Client: The target is a bacterial acylphosphatase.

Target sequence: MTRSYHCVVTGKVQGVFFRAWVNDQAVALNLNGWVRNLNDGKIEVLLQGDEAKVAEMRTRLLVGPPLSQVADLKCEWMDYDTEHKGFEIR

Starting nanobody: QLQLVESGGGLVQAGGSMRLSCAASGFSNILVMGWHRQAPGKQRELVAKIGSDLTVFDDSVKGRFTISRDNTKNTVYLQMNSLKVEDTAVYYCAAYTAYGSGTDSYWGQGTQVTVSS

Consultant: The structures and binding effects here are all computed predictions, so experiments might show something different.

Client: In the first trial, does F57Y give the binder better affinity?

Consultant: No, predicted affinity is far poorer. Phe57 in CDR2 only grazes the target's Pro66, and the tyrosine variant has no reliable pose. That slight contact doesn't explain why one added hydroxyl costs so much.

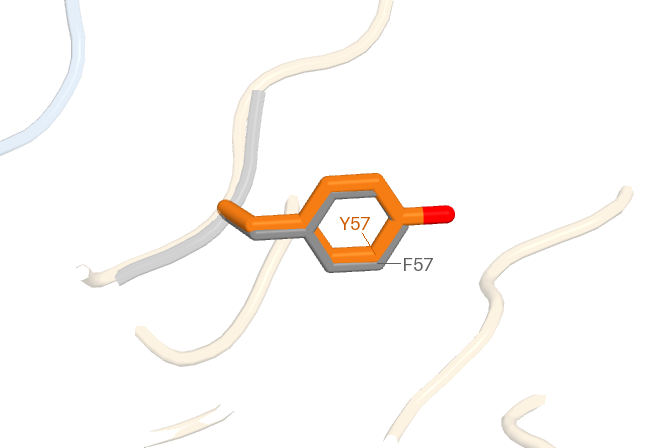
F57Y laid onto the earlier pose, with the old side chain gray and the new orange; target residues, blue in close-ups, are too distant to appear. These views use one predicted model apiece and draw its polar contacts as dashes; the discussion ignores those that don't recur across predictions.

Client: Does T103D retain less affinity than the best design so far?

Consultant: Yes, it is predicted to retain far less. Thr103 in CDR3 rests against the target's Leu62, hydrogen-bonds to Asp72 and pairs backbones with Leu73. Aspartate yields no convincing complex, perhaps because its charge suits neither the leucine surface nor the neighboring acid.

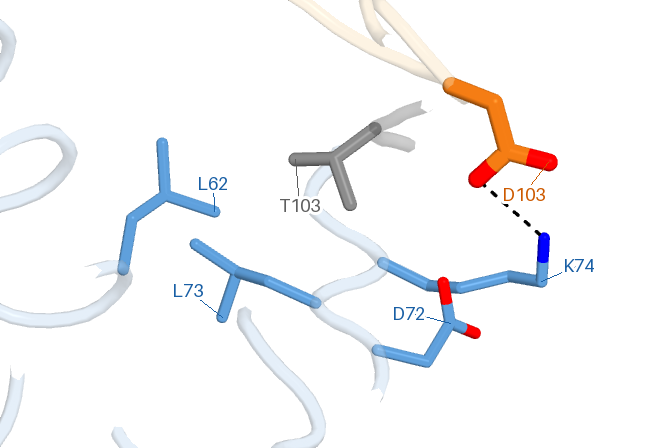
T103D with target Leu62, Asp72, Leu73 and Lys74.

Client: Suppose S101F is present. Does the binder become poorer?

Consultant: Yes, modelled binding is poorer. Ser101 in CDR3 hydrogen-bonds to the target's Cys75 backbone and touches Glu76. Phenylalanine instead lies against target Trp77, with its own backbone bonding to Tyr5. The bulky ring may fit this edge poorly.

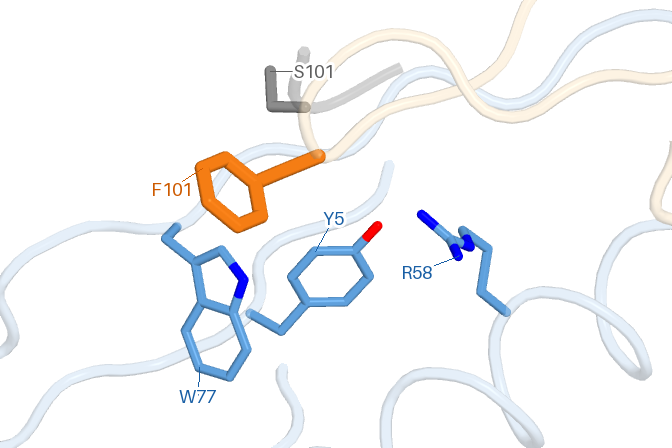
S101F with target Tyr5, Arg58 and Trp77, the old binder laid onto the new pose.

Client: Would G102R outcompete the best design so far?

Consultant: No, it is expected to lose badly. Gly102 in CDR3 skims the target strand from Leu73 to Cys75. With arginine the binder can't be placed confidently, which suggests little room for a long side chain.

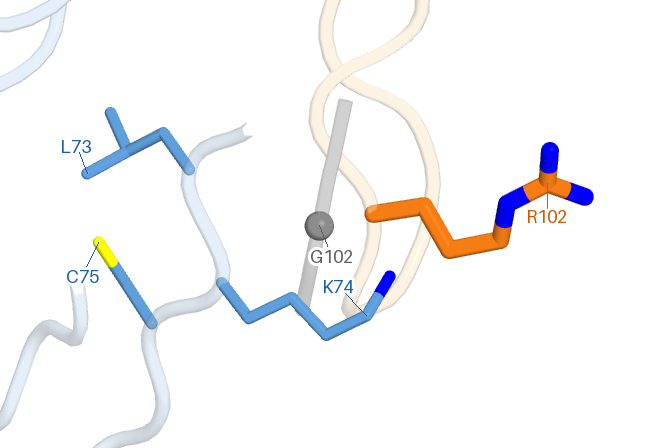
G102R on the earlier pose, with target Leu73, Lys74 and Cys75.

Client: Could K49I cost the binder some grip?

Consultant: Yes, the predicted grip loosens greatly. Lys49 in CDR2 hydrogen-bonds to the target's Leu62 backbone and leans on Val63. Isoleucine has no amine to donate that bond, which may be why no credible pose emerges.

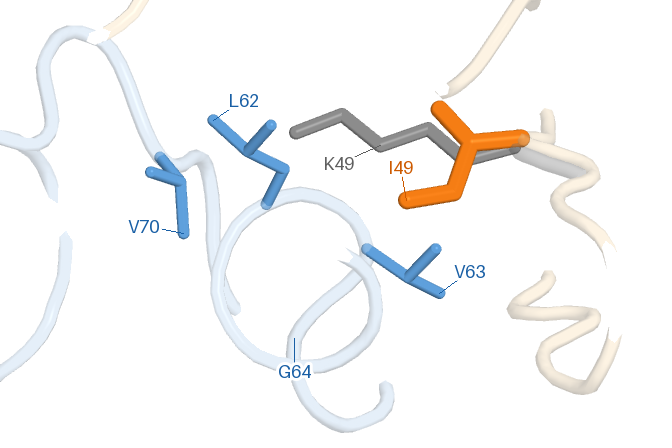
K49I on the earlier pose, with target Leu62, Val63, Gly64 and Val70.

Client: Does Y96L give better affinity?

Consultant: No, computed affinity falls sharply. Tyr96 in CDR3 only brushes the target's Leu62 and Val70, yet leucine leaves the pose uncertain. The ring might support the binder's loop, but the contacts don't settle it.

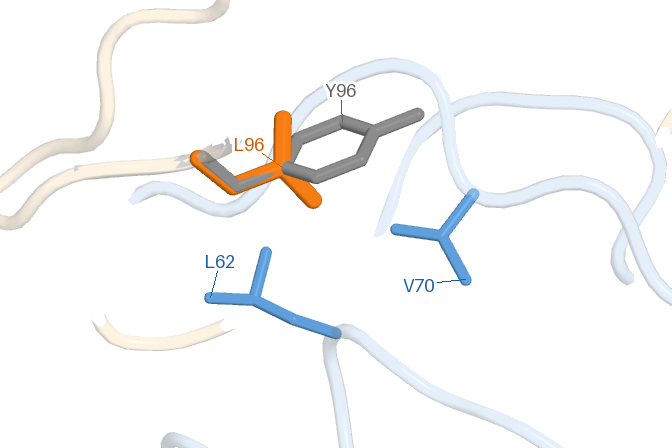
Y96L with target Leu62 and Val70.

Client: Does the D53N variant retain less affinity?

Consultant: No, it is predicted to hold more, and the change is carried forward. Asp53 in CDR2 forms a salt bridge with the target's Arg60 but also sits near its negative Glu56. Neutral asparagine keeps no lasting contact, so relief from repulsion may outweigh the lost bridge.

Elsewhere, binder Leu31 gains packing against target Arg58. The binder also gives up Val56's contact with target Pro66, Ser101's backbone pairing with target Cys75 and Thr103's bond to target Asp72.

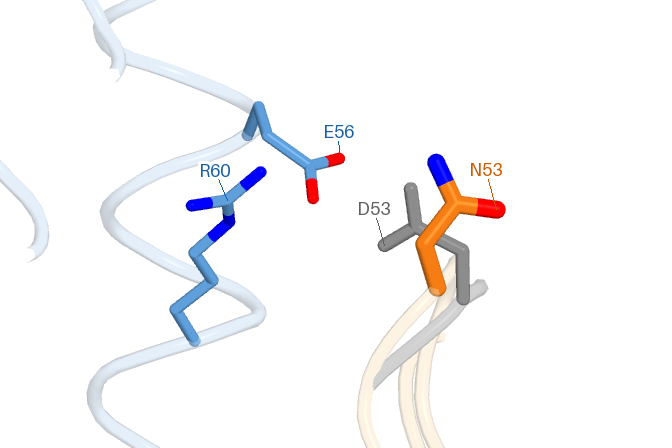
D53N with target Glu56 and Arg60.

Client: Suppose S52N is added. Is the result a poorer binder?

Consultant: No, it is modelled as about equally good. Serine and asparagine at this CDR2 position both hydrogen-bond to the target's Glu56, so the longer side chain seems to add nothing. Ser52 stays.

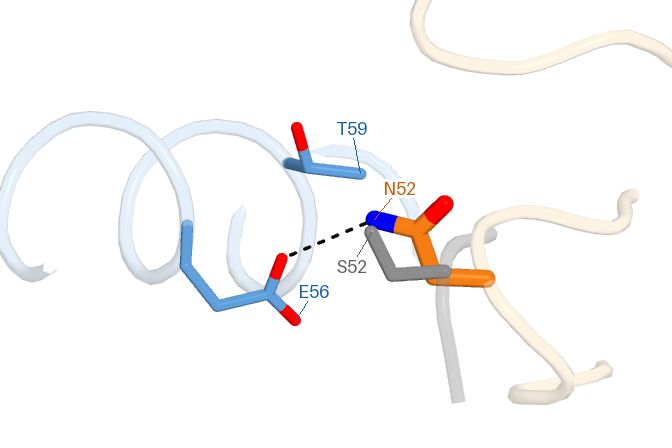
S52N with target Glu56 and Thr59.

Client: Would V32I outcompete the best design so far?

Consultant: No, the prediction has it losing heavily. Val32 in CDR1 nestles against Leu62 and Val63 on the target's helix. Isoleucine is only one carbon larger but gives no dependable pose, suggesting an already snug fit.

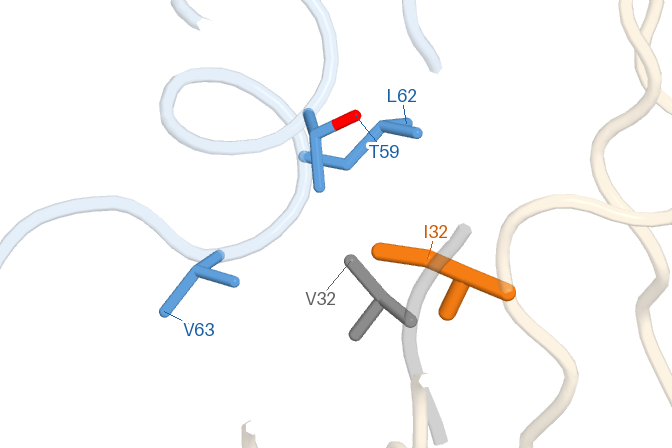
V32I with target Thr59, Leu62 and Val63.

Client: Could G100Y loosen the grip?

Consultant: Yes, the computed grip is much looser, with no trustworthy complex. Gly100 in CDR3 hardly reaches the target's Arg58, so contacts explain little. The loop may need glycine's backbone freedom.

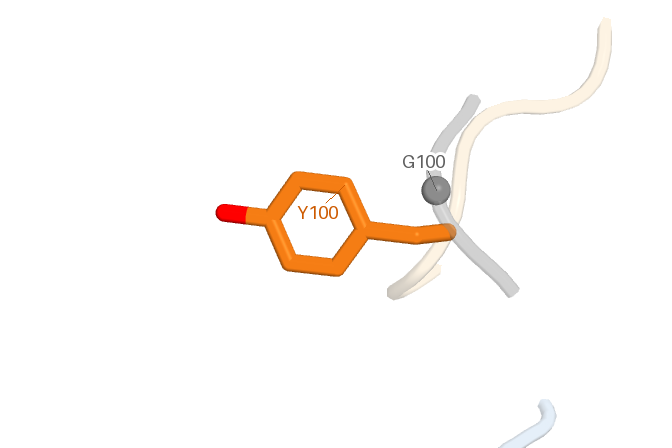
G100Y, with no target residue near enough to draw.

Client: Does G51R improve affinity?

Consultant: No, expected affinity is far poorer. Gly51 in CDR2 lightly touches the target's Thr59 and Val63. Arginine leaves the binder without a clear placement, probably because it crowds that helix.

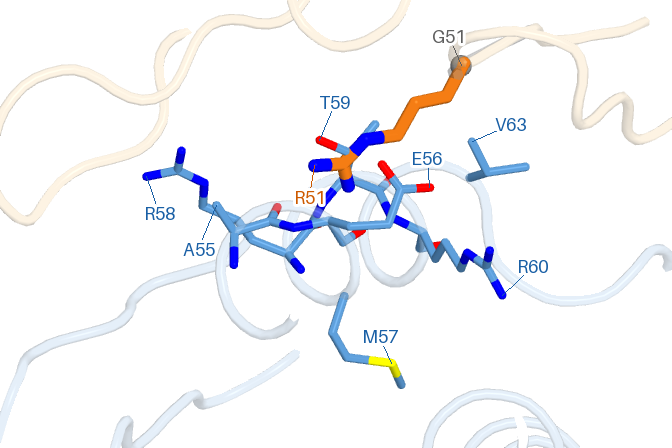
G51R on the earlier pose, with target Ala55 through Arg60 and Val63.

Client: Does T103V retain less affinity than the best design so far?

Consultant: No, it holds more in the prediction, and it joins D53N. Valine keeps threonine's packing against the target's Arg58 and Leu62 but loses the hydrogen bond to the Leu73 backbone. The two are similar in shape, with a methyl replacing a hydroxyl, so this spot appears to value nonpolar packing above that bond.

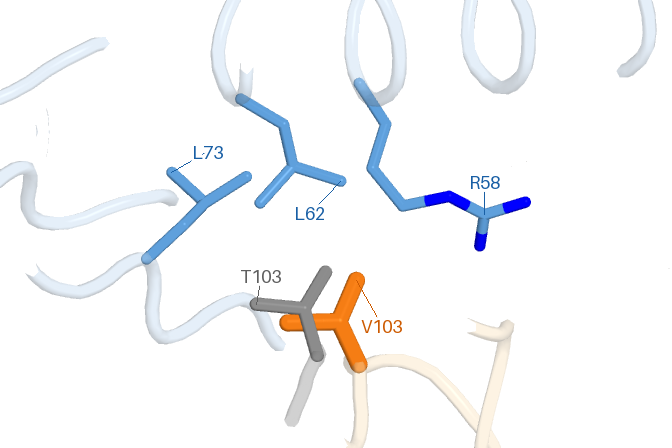
T103V with target Arg58, Leu62 and Leu73.

Client: Suppose K49M is present. Does binding get poorer?

Consultant: Yes, predicted binding is far poorer, and the pose becomes unreliable. The binder's Lys49 now bonds to the backbones of target Leu62 and Val70. Methionine has similar reach but, like isoleucine, no amine, so the charged tip looks important.

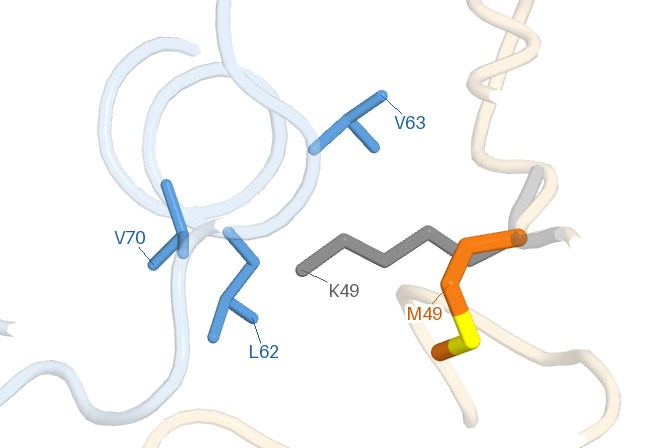
K49M on the earlier pose, with target Leu62, Val63 and Val70.

Client: Would S101D outcompete the best design so far?

Consultant: Yes, the prediction suggests it would, so this change is kept too. The binder's Ser101 by now touches target Glu76 and bonds through its own backbone to target Tyr5. Aspartate preserves both contacts, adds packing against target Trp77 and hydrogen-bonds to that residue's backbone. Phenylalanine also reaches Trp77, so the advantage probably lies in being a compact hydrogen-bond acceptor.

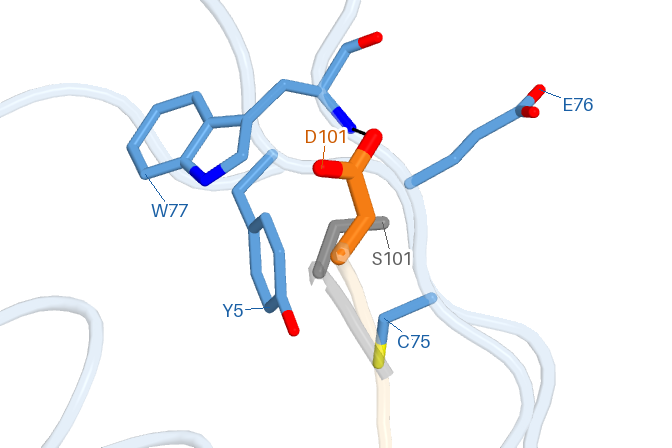
S101D with target Tyr5, Cys75, Glu76 and Trp77.

Client: Could G102L cost some grip?

Consultant: Yes, the modelled grip weakens greatly. The binder's Gly102 just brushes target Tyr5, Arg58 and Cys75. Leucine makes no consistent contact, and neighboring Asp101 loses its packing against target Glu76 and its bond to the Trp77 backbone. A bulky side chain here seems to displace the loop.

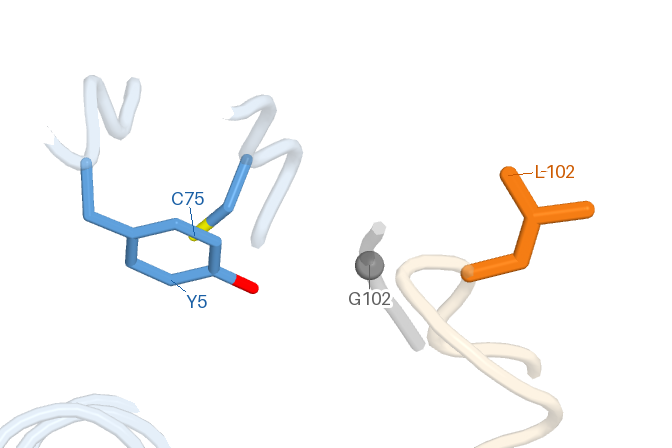
G102L with target Tyr5 and Cys75.

Client: Does V103E give better affinity?

Consultant: No, computed affinity is much poorer. The binder's Val103 sits among target Arg58, Leu62 and Leu73. Glutamate gives no convincing pose despite the nearby arginine. As with aspartate, burying a charge against leucines is the likely cost.

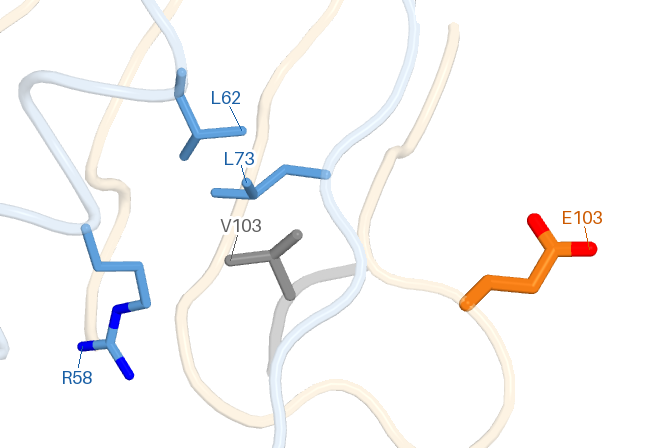
V103E on the earlier pose, with target Arg58, Leu62 and Leu73.

Client: Does G51R, tried on the present design, retain less affinity?

Consultant: Yes, again far less is predicted, with no clear pose. The binder's Gly51 still grazes target Thr59 and Val63, and the CDR3 changes apparently make no extra room there.

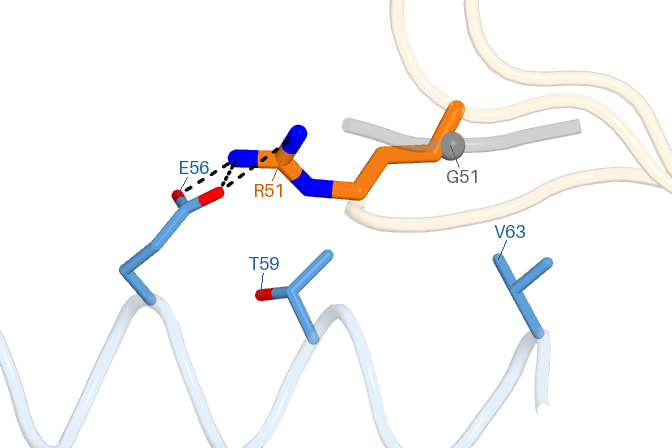
G51R with target Glu56, Thr59 and Val63.

Client: Suppose V32L is present. Does that make a poorer binder?

Consultant: Yes, a far poorer one is expected. The binder's Val32 fits against target Leu62 and Val63, whereas leucine gives no reliable complex. Together with isoleucine, this suggests that being hydrophobic is not enough and size matters.

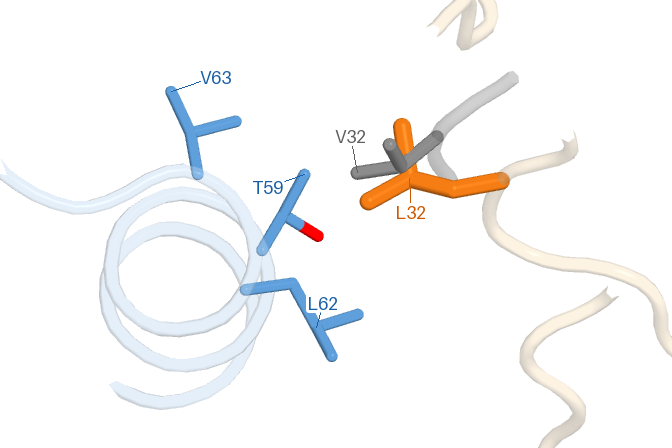
V32L with target Thr59, Leu62 and Val63.

Client: Which design is best overall?

Consultant: The one carrying D53N, T103V and S101D, which is predicted to bind far better than the start.

Final sequence: QLQLVESGGGLVQAGGSMRLSCAASGFSNILVMGWHRQAPGKQRELVAKIGSNLTVFDDSVKGRFTISRDNTKNTVYLQMNSLKVEDTAVYYCAAYTAYGDGVDSYWGQGTQVTVSS

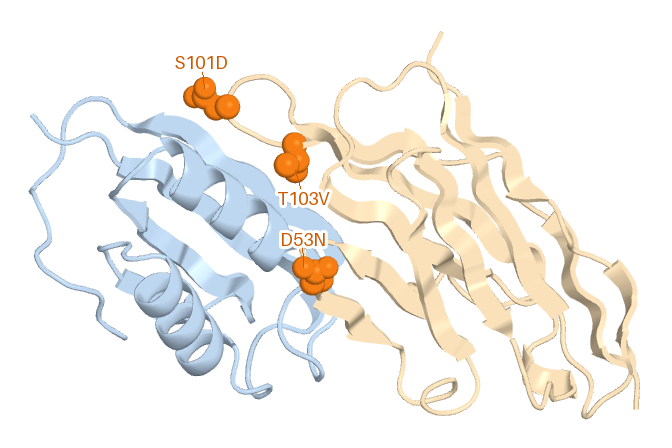
The final complex, with the target pale blue, the binder pale orange and the changed side chains as orange spheres.

Client: What does this target want from a binder?

Consultant: The predictions favor close nonpolar packing around the target's helical Leu62 and Val63, supplied by the binder's Leu31, Val32, Leu54, Val56 and Val103. Leu54 also reaches target Trp21 and Arg60, while Val103 reaches target Arg58 and Leu73.

Polar contacts surround that patch. The favored binder has Lys49 donating hydrogen bonds to the target backbone, serine or asparagine at 52 for target Glu56, a neutral Asn53 beside it, and Asp101 for the target's Trp77 backbone. Binder Leu46 and Asp58 meet target Gln69, though no trial tests them.

On the binder, the predictions argue against acids at 103, larger side chains at 32, nonpolar replacements at 49, phenylalanine at 101 and bulk in place of Gly51, Gly100 or Gly102. They also favor keeping Phe57 and Tyr96, since a residue that scarcely touches the target can still be hard to replace.